# Substitutions at the interface between an antibody Fv and a sulfur carrier protein

The target is the molybdopterin synthase sulfur carrier subunit from Aquimarina, or possibly one domain of it: MSKKRIKTLYFGRLAEITNKNEEMLEVASDQTVKELLHSISQNYKGLEKLSFKIALNQKIVEQDEPITNATEIALLPPFSGG

The starting binder is an antibody Fv with the sequence: VH: EVQLQQSGAELVKPGASVKLSCTASGFTLNYLDMHWVKQRPEQGLEWIGRIFPREGLTKYDPKFQGKATITADTSSNTAYLQLSSLTSEDTAVYYCARMGYFDYWGQGTTLTVSS VL: DIVLTQSQKFMSTSVGDRVSVTCKASQNVYEPRAWYQQKPGQSPKALIYSASTRASGVPDRFTGSGSGTDFTLTISNVQSEDLAEYFCQQGYSVPLTFGGGTKLEIK

The two are predicted to dock like this:
Amino acid sequence: MSKKRIKTLYFGRLAEITNKNEEMLEVASDQTVKELLHSISQNYKGLEKLSFKIALNQKIVEQDEPITNATEIALLPPFSGG
Amino acid sequence: EVQLQQSGAELVKPGASVKLSCTASGFTLNYLDMHWVKQRPEQGLEWIGRIFPREGLTKYDPKFQGKATITADTSSNTAYLQLSSLTSEDTAVYYCARMGYFDYWGQGTTLTVSS
Amino acid sequence: DIVLTQSQKFMSTSVGDRVSVTCKASQNVYEPRAWYQQKPGQSPKALIYSASTRASGVPDRFTGSGSGTDFTLTISNVQSEDLAEYFCQQGYSVPLTFGGGTKLEIK
Repeated sequence: MSKKRIKTLYFGRLAEITNKNEEMLEVASDQTVKELLHSISQNYKGLEKLSFKIALNQKIVEQDEPITNATEIALLPPFSGG
Repeated sequence: EVQLQQSGAELVKPGASVKLSCTASGFTLNYLDMHWVKQRPEQGLEWIGRIFPREGLTKYDPKFQGKATITADTSSNTAYLQLSSLTSEDTAVYYCARMGYFDYWGQGTTLTVSS
Repeated sequence: DIVLTQSQKFMSTSVGDRVSVTCKASQNVYEPRAWYQQKPGQSPKALIYSASTRASGVPDRFTGSGSGTDFTLTISNVQSEDLAEYFCQQGYSVPLTFGGGTKLEIK
């Protein structure tokens, strides 16, 4: 089983809820964005109620995207207007 | 209010299997992880594994692979821990706890394996 | 597996004191660090998660600090109800692991 670290960035309200701008998280090499987001949502009170937009290495992706070789994931809050 | 109600104490013989339950109230188990933790006086707390009930996805400590099976029934808002091939090493208190930061714990179920 | 060591199994203190419970990790566990309180005859209760965030209803005399390799639960102004065992825990790497516990006695 191959494990790696990914830099996770929190923007807007997510930085307030997590009380940090970034952290290093361990991920499995075969993990999807969806699986990582689920795990993060379970670690902070209040995150389980939110949805977010995701960028891998600064590129917006969908949740079914594999993490693969990404070294950075950014969690962006949803916009209230759209 | 959030509450985790666990099944009652069990006294079982070596070699048997047992299935412990943890019923949630005050929230819907479907979208929240449920974890199981073993406690013995001299060994402290040991994480067994967890389930994401909506998708039935589990993770286990390798030490409990083949010993423990974690399942959930979202219609009854209940998670289960099945322990097989019981030995005296399985005598412990077993807790369920929710989320990744364990904000709520069940009251514990005492399992005694005795011949 | 990441081993968490609480080098002091027992600590004794008095009401009003400040006490620190330490935890050493076998490798950097970053931010997913937690502390639990277990009073005699009860299940564990969350005190601190995500390194320094207090769980709901936890008094501010409980604080979490330190690094991903050496971290501390500090109890200021100890109260008689703080008689308990305290466990550190890491949530960075599966399997999740706990420290061996520190029993705090109040004189």

The site centres on a helical stretch of the target that carries Lys34, His38, Ser39, Gln42 and Asn43. It extends to the loop residues Lys20, Tyr44 and Lys45, and to strands bearing Lys3, Arg5 and Glu23 to Glu26. The heavy chain (HC) mainly faces the helix, while the light chain (LC) covers the strands and nearby loops.

Binder residues always carry the prefix HC or LC, and residues without one belong to the target. Numbering is sequential along each chain and follows no antibody scheme. All structures and changes in binding described here come from computation, with no experimental measurement. Each mutant is built on and compared with the best design so far, called the template.

## LC Pro32→Met, LC Ser50→Ala and LC Tyr92→Ala

The mutant combining LC Pro32→Met, LC Ser50→Ala and LC Tyr92→Ala ranks far worse than the starting design. In the template, LC Tyr92 lies against Arg5, Leu25 and Glu26, LC Ser50 hydrogen-bonds to Lys20 and Tyr44, and LC Pro32 only grazes Glu23. The alanines remove an aromatic surface and a bonding hydroxyl, either of which could matter, but the mutant cannot be placed reliably on the target.

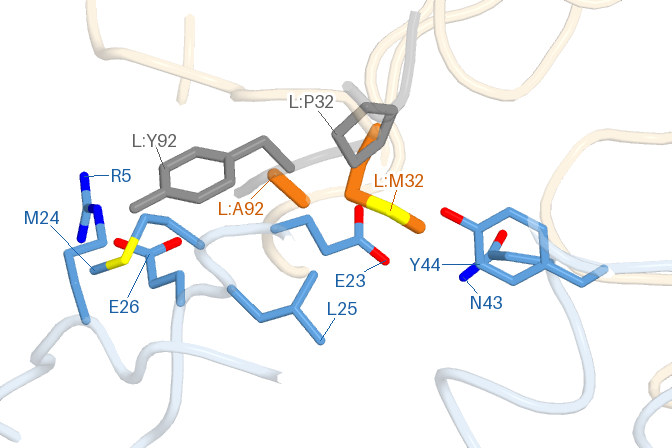
LC Tyr92→Ala and LC Pro32→Met, with old side chains in gray, new ones in orange and target residues, including Arg5, Glu23, Leu25 and Glu26, in blue. Throughout, dashed lines are the polar contacts of just the one model drawn; some don't hold up in repeat predictions, and the text doesn't count them.

## HC Asp33→Tyr

With HC Asp33→Tyr, predicted affinity falls sharply. The aspartate, in CDR-H1, hydrogen-bonds to His38, rests against His38 and Gln42, and bonds to Gln42 through its backbone. No dependable pose emerges for the mutant, but a bulky ring plausibly cannot fit where a short carboxylate meets the helix.

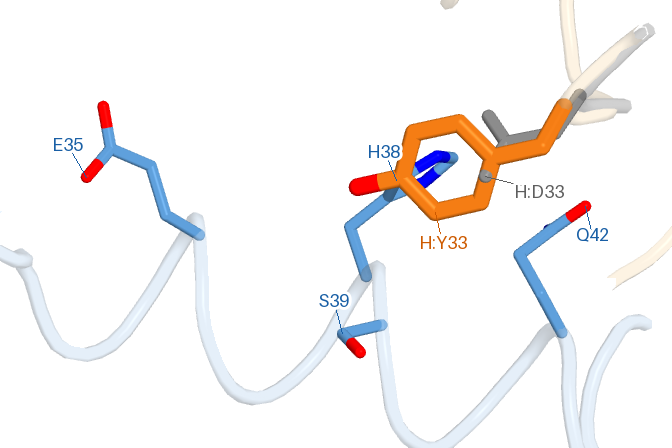
HC Asp33→Tyr, overlaid on the template's pose, near His38 and Gln42.

## HC Tyr31→Phe, HC Phe52→Leu and LC Glu31→Leu

Together, HC Tyr31→Phe, HC Phe52→Leu and LC Glu31→Leu bring a large predicted loss. HC Tyr31 bonds to Gln42 through its backbone, which phenylalanine could also do. The leucines are likelier causes, since one replaces the ring of HC Phe52 against His38 and the other removes the charge that pairs LC Glu31 with Lys20. The modelled complex is too uncertain to settle this.

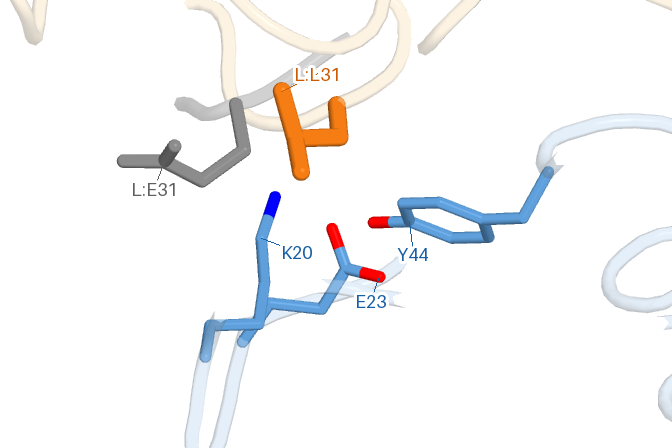
LC Glu31→Leu, overlaid on the template's pose, with Lys20, Glu23 and Tyr44.

## HC Phe52→Tyr

HC Phe52→Tyr is predicted to strengthen binding, and this mutant becomes the template. Both rings sit against His38 from CDR-H2, so the contacts at this position do not explain the gain. Tyrosine may simply suit a polar neighbourhood better while preserving the aromatic contact.

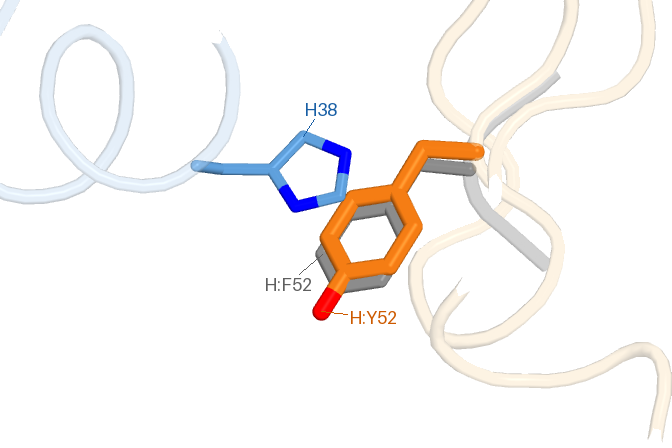
HC Phe52→Tyr beside His38.

## HC Asp33→Tyr and LC Tyr30→His

Pairing HC Asp33→Tyr with LC Tyr30→His is predicted to be severely damaging, and leaves the binding mode unresolved. In the template, LC Tyr30 hydrogen-bonds to Arg5 and lies against Arg5 and Met24, contacts that a shorter histidine might not reach. However, HC Asp33→Tyr is already very costly alone, so the effect of the histidine is unknown.

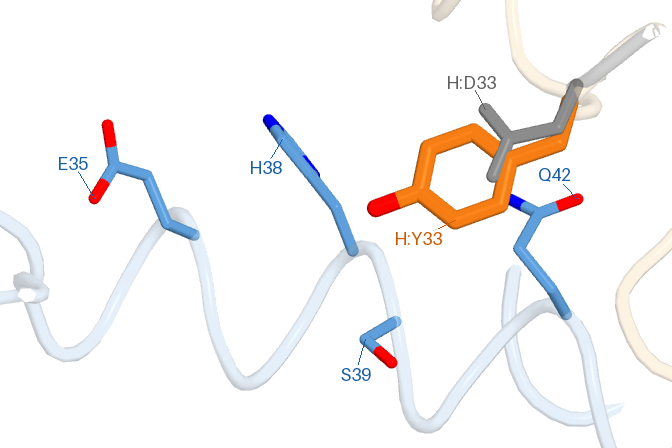
HC Asp33→Tyr with Glu35, His38, Ser39 and Gln42.

## HC Gly100→Asn and LC Glu31→Thr

Predicted affinity rises with HC Gly100→Asn and LC Glu31→Thr, and both are carried forward. HC Gly100, in CDR-H3, offers only a backbone-to-backbone hydrogen bond with Gln42. Asparagine keeps this bond, settles against Gln42 and Asn43, and adds hydrogen bonds to Asn43 and the backbone of Ser39. A small amide that both donates and accepts hydrogen bonds seems well matched to this polar surface.

LC Thr31 gives up the salt bridge to Lys20 but still touches that residue, and it hydrogen-bonds to Glu23, which the former glutamate may have repelled. Neither substitution is tested alone, so the gain belongs to the pair.

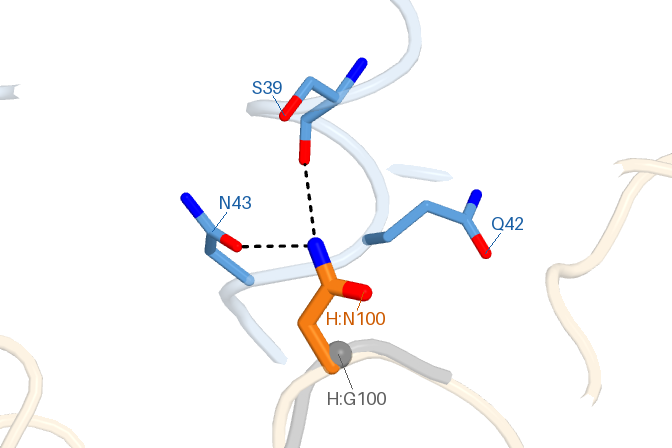
HC Gly100→Asn with Ser39, Gln42 and Asn43.

## HC Tyr52→Phe, LC Ser56→Gly and LC Tyr92→Asp

A mutant carrying HC Tyr52→Phe, LC Ser56→Gly and LC Tyr92→Asp ranks far below the template. LC Asp92 forms a salt bridge with Arg5 but loses the tyrosine's packing across Arg5, Leu25 and Glu26. LC Gly56 lacks the serine's hydrogen bond to Lys45, and HC Phe52, though still against His38, undoes an earlier gain. Hydrogen bonds from HC Asn100 to Ser39 and from LC Tyr30 to Arg5 also disappear. The new charge pair apparently cannot offset these combined costs.

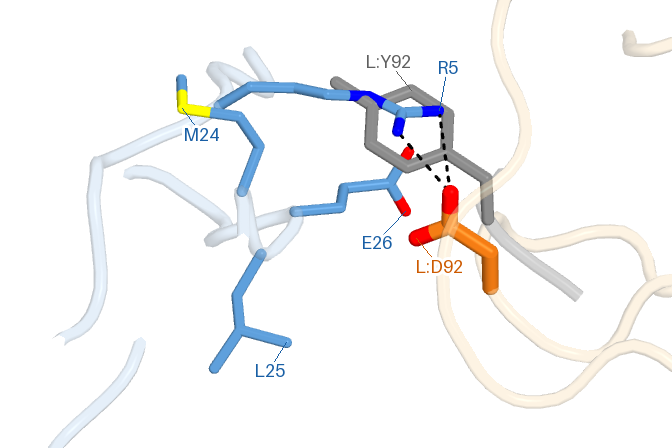
LC Tyr92→Asp with Arg5, Met24, Leu25 and Glu26.

## LC Tyr92→Arg

On its own, LC Tyr92→Arg is predicted to weaken binding greatly. This CDR-L3 residue again trades broad packing for a salt bridge, now with Glu23. The effects spread, as LC Tyr30 no longer rests on Arg5 and HC Asn100 loses its bond to Ser39 and its packing on Asn43. The strands seem to need the flat ring more than a charge of either sign.

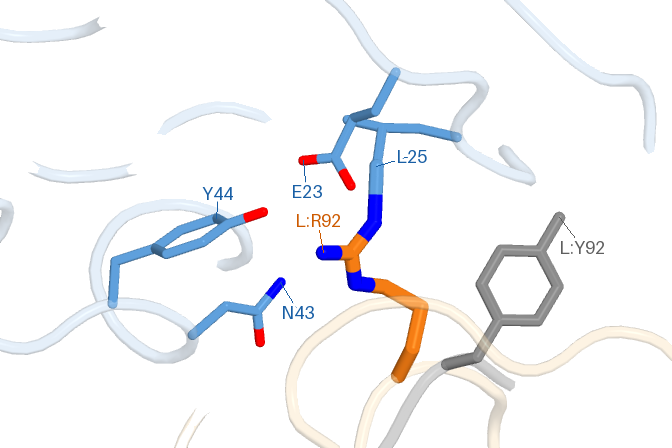
LC Tyr92→Arg, with the template overlaid on the mutant's pose, near Glu23, Leu25, Asn43 and Tyr44.

## HC Tyr31→Glu, LC Pro32→Leu and LC Val94→Ile

HC Tyr31→Glu, LC Pro32→Leu and LC Val94→Ile are together predicted to be tolerated, with no clear gain, so the template stays. HC residue 31 only brushes His38 and Gln42 in either form, and LC residue 94 keeps its backbone hydrogen bond to Lys3. LC Leu32 reaches Asn43, whereas the proline merely skims Leu25. That contact may be offset by losses elsewhere, including the bond from LC Tyr30 to Arg5.

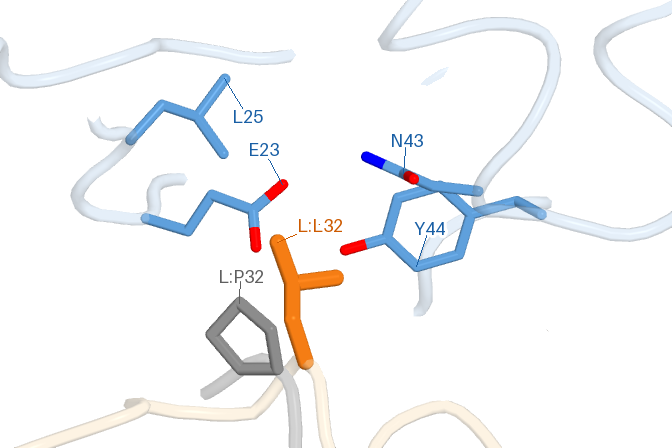
LC Pro32→Leu with Glu23, Leu25, Asn43 and Tyr44.

## LC Tyr30→Ile

A large predicted loss follows LC Tyr30→Ile. Isoleucine preserves the contact between CDR-L1 and Met24 but neither bonds to Arg5 nor lies against it. LC Tyr92 picks up a hydrogen bond to Arg5, while HC Asn100 loses part of its hold on Ser39 and Asn43. Hydrophobic bulk thus appears insufficient where tyrosine can serve both a methionine and an arginine.

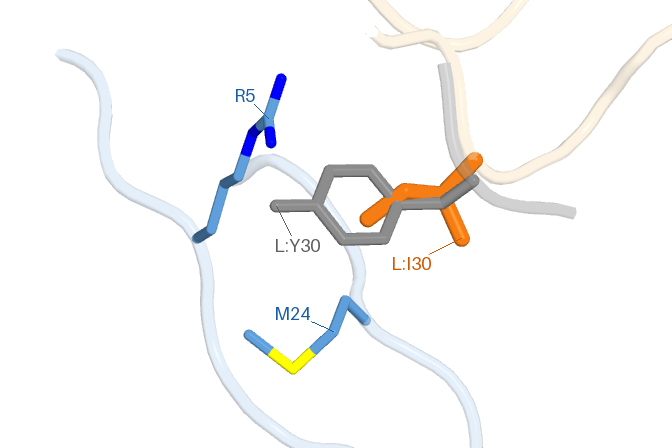
LC Tyr30→Ile beside Arg5 and Met24.

## HC Tyr101→Phe and LC Val94→Ile

Predicted affinity is essentially unchanged by HC Tyr101→Phe with LC Val94→Ile, and neither is adopted here. Phenylalanine covers the same stretch as tyrosine, Gln42 to Lys45, which suggests that the hydroxyl contributes little. LC Ile94 again retains the bond to Lys3, as expected of a contact made by the backbone.

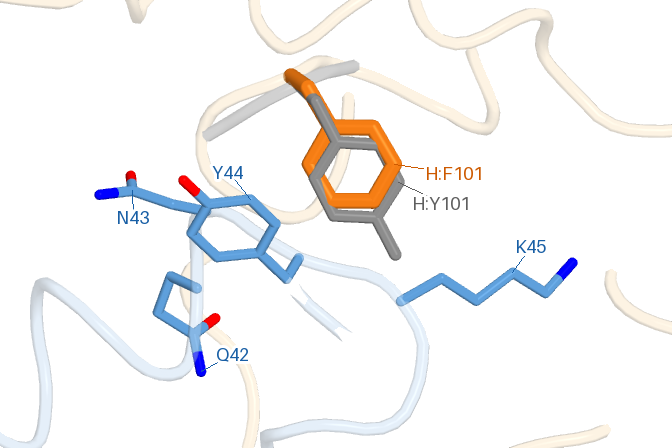
HC Tyr101→Phe with Gln42, Asn43, Tyr44 and Lys45.

## HC Asp33→Thr

The HC Asp33→Thr mutant ranks worse than the template. Threonine keeps the contacts with Gln42 and even adds a hydrogen bond there, but it no longer engages His38. The loss is milder than with tyrosine, consistent with a position that has room for a small residue and rewards one that bonds to the histidine.

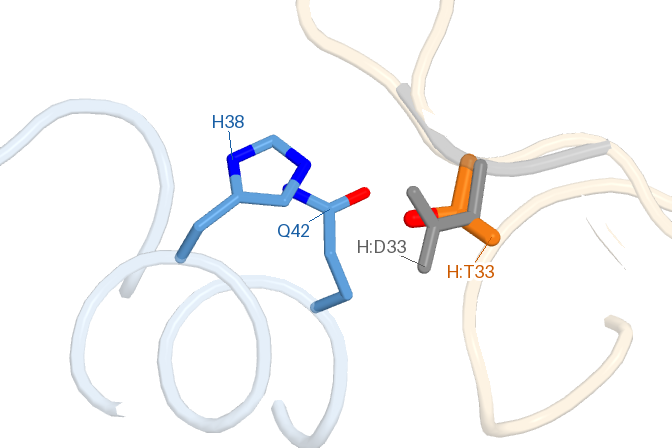
HC Asp33→Thr with His38 and Gln42.

## HC Tyr52→Asn, HC Met99→Ser and LC Tyr30→Ile

Combining HC Tyr52→Asn, HC Met99→Ser and LC Tyr30→Ile makes predicted affinity fall steeply. HC Asn52 still meets His38, but HC Ser99 scarcely reaches Gln42, whereas methionine lies against both Gln42 and Glu48. LC Ile30 again keeps Met24 and loses Arg5. Because that substitution alone causes a large predicted loss, the HC changes cannot be judged separately.

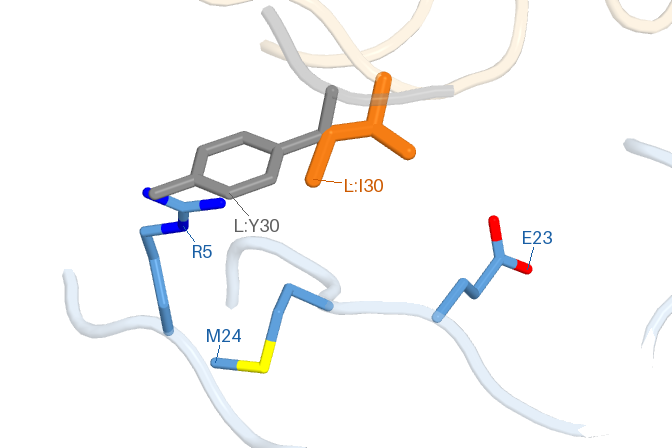
LC Tyr30→Ile with Arg5, Glu23 and Met24.

## HC Tyr31→Glu, HC Tyr101→Phe and LC Pro32→Leu

The combination of HC Tyr31→Glu, HC Tyr101→Phe and LC Pro32→Leu is predicted to be advantageous, and all three enter the template. HC Glu31 makes a backbone hydrogen bond to Gln42, where the tyrosine has only a glancing contact. The packing of HC Phe101 narrows to Asn43, and LC Leu32 lightly touches Glu23 to Leu25, Asn43 and Tyr44. Elsewhere, LC Thr31 exchanges packing on Lys20 for a hydrogen bond, HC Met99 and HC Asn100 lose some packing, and HC Arg54 approaches the like-charged Lys34.

These mixed changes do not clearly account for the gain. Each substitution also occurs in an earlier neutral mutant alongside LC Val94→Ile, so the benefit may depend on their combination or on keeping the valine.

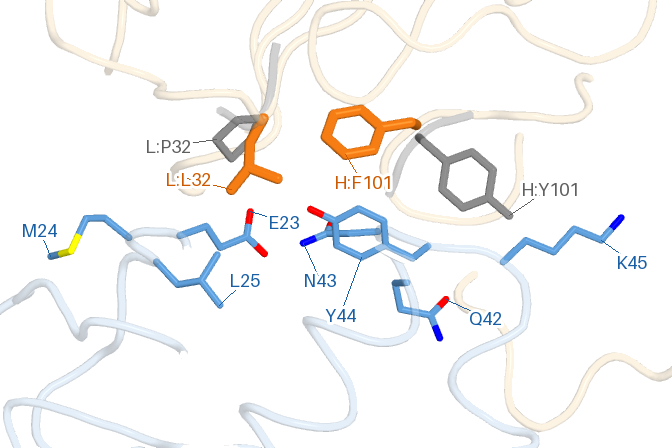
HC Tyr101→Phe and LC Pro32→Leu with Glu23 to Leu25 and Gln42 to Lys45.

## HC Tyr52→Leu and HC Asn100→Arg

HC Tyr52→Leu with HC Asn100→Arg ranks far worse than the new template, and yields no trustworthy pose. Leucine removes the ring beside His38, and arginine is probably too long to reproduce the asparagine's close hydrogen bonds to Ser39 and Asn43. Either change could be responsible.

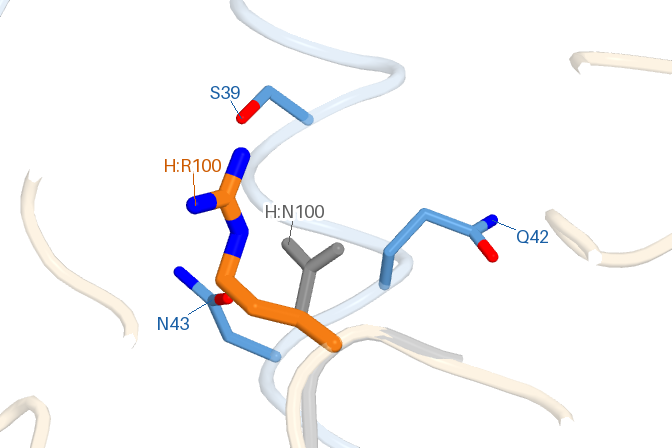
HC Asn100→Arg, overlaid on the template's pose, with Ser39, Gln42 and Asn43.

## HC Glu55→Gln and LC Ser50→Thr

Introducing HC Glu55→Gln and LC Ser50→Thr is predicted to weaken binding severely. In the template, HC Glu55 forms a salt bridge with Lys34 and LC Ser50 hydrogen-bonds to Lys20. Neutralising the glutamate may leave the repulsion between HC Arg54 and Lys34 unbalanced, while threonine's extra methyl group may crowd CDR-L2. Both ideas are tentative, because the mutant's position on the target is uncertain.

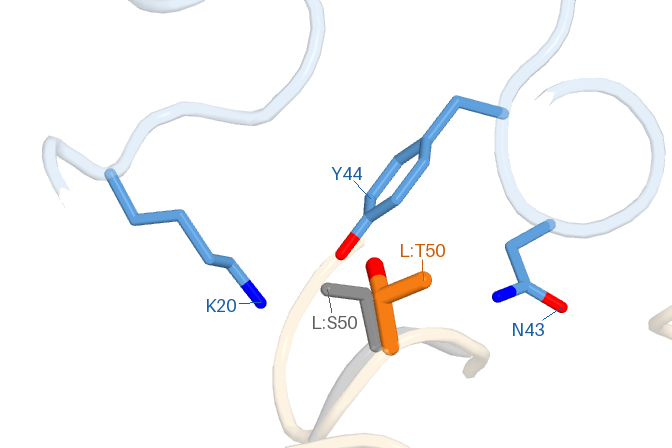
LC Ser50→Thr, overlaid on the template's pose, with Lys20, Asn43 and Tyr44.

## HC Leu32→Val and HC Asn100→Asp

HC Leu32→Val and HC Asn100→Asp produce a large predicted loss, with no reliable model of the complex. HC Leu32 has only marginal contact with Gln42, although it may help shape its loop. Aspartate resembles asparagine in size, but its charged side chain cannot donate a hydrogen bond to the backbone carbonyl of Ser39, which is a plausible cause.

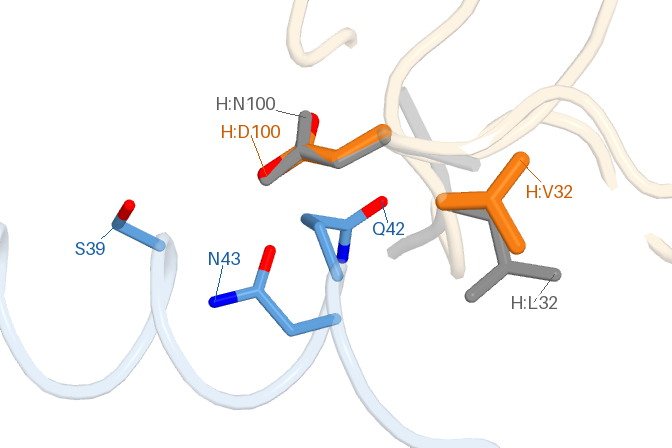
HC Asn100→Asp and HC Leu32→Val, overlaid on the template's pose, with Ser39, Gln42 and Asn43.

## HC Met99→Phe, HC Asn100→Asp and HC Phe101→Tyr

The mutant with HC Met99→Phe, HC Asn100→Asp and HC Phe101→Tyr ranks far worse. In the template, these CDR-H3 residues together engage Ser39, Gln42 and Asn43. Aspartate again removes the amide donor, and a rigid ring may fit against Gln42 less readily than methionine. Tyrosine is a less likely cause, since earlier templates carry it, but without a credible pose these remain inferences.

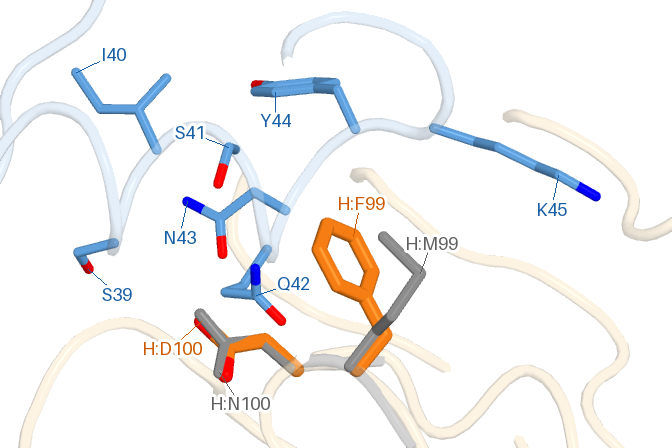
HC Asn100→Asp and HC Met99→Phe, overlaid on the template's pose, with Ser39 to Lys45.

## The resulting design

The best design overall carries HC Tyr31→Glu, HC Phe52→Tyr, HC Gly100→Asn, HC Tyr101→Phe, LC Glu31→Thr and LC Pro32→Leu. It ranks far better than the starting design, and its interface is predicted with confidence.

Its sequence is: VH: EVQLQQSGAELVKPGASVKLSCTASGFTLNELDMHWVKQRPEQGLEWIGRIYPREGLTKYDPKFQGKATITADTSSNTAYLQLSSLTSEDTAVYYCARMNFFDYWGQGTTLTVSS VL: DIVLTQSQKFMSTSVGDRVSVTCKASQNVYTLRAWYQQKPGQSPKALIYSASTRASGVPDRFTGSGSGTDFTLTISNVQSEDLAEYFCQQGYSVPLTFGGGTKLEIK

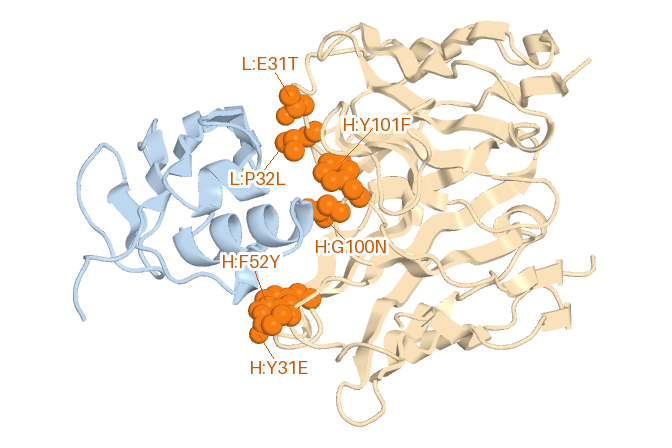
The whole final complex, with the target in pale blue, the binder in pale orange and the side chains that differ from the start as orange spheres.

## What the target asks of a binder

Along the helix, the predictions favour short polar side chains with well-matched hydrogen bonds, supported by an aromatic ring. His38 is best served by HC Asp33 and HC Tyr52, both backed by single substitutions. HC Asn100 engages Ser39, Gln42 and Asn43, flanked by HC Met99 and an aromatic residue at HC 101, although the evidence here comes from combined changes.

On the strands, the predictions favour tyrosine at LC 30 and LC 92, covering Arg5 and Met24 to Glu26. The best design also has small hydroxyl residues, LC Thr31 and LC Ser50, facing Lys20, and the acidic HC Glu55 facing Lys34. There is more latitude at HC 31, LC 32 and LC 94, where contacts are mostly light or made through the backbone.

The predictions argue against bulk or loss of the His38 bond at HC 33, and against trading the ring at LC 92 for a salt bridge or that at LC 30 for an aliphatic side chain. Charged residues at HC 100 are also best avoided, since every mutant carrying one ranks far worse, though always in the company of other substitutions.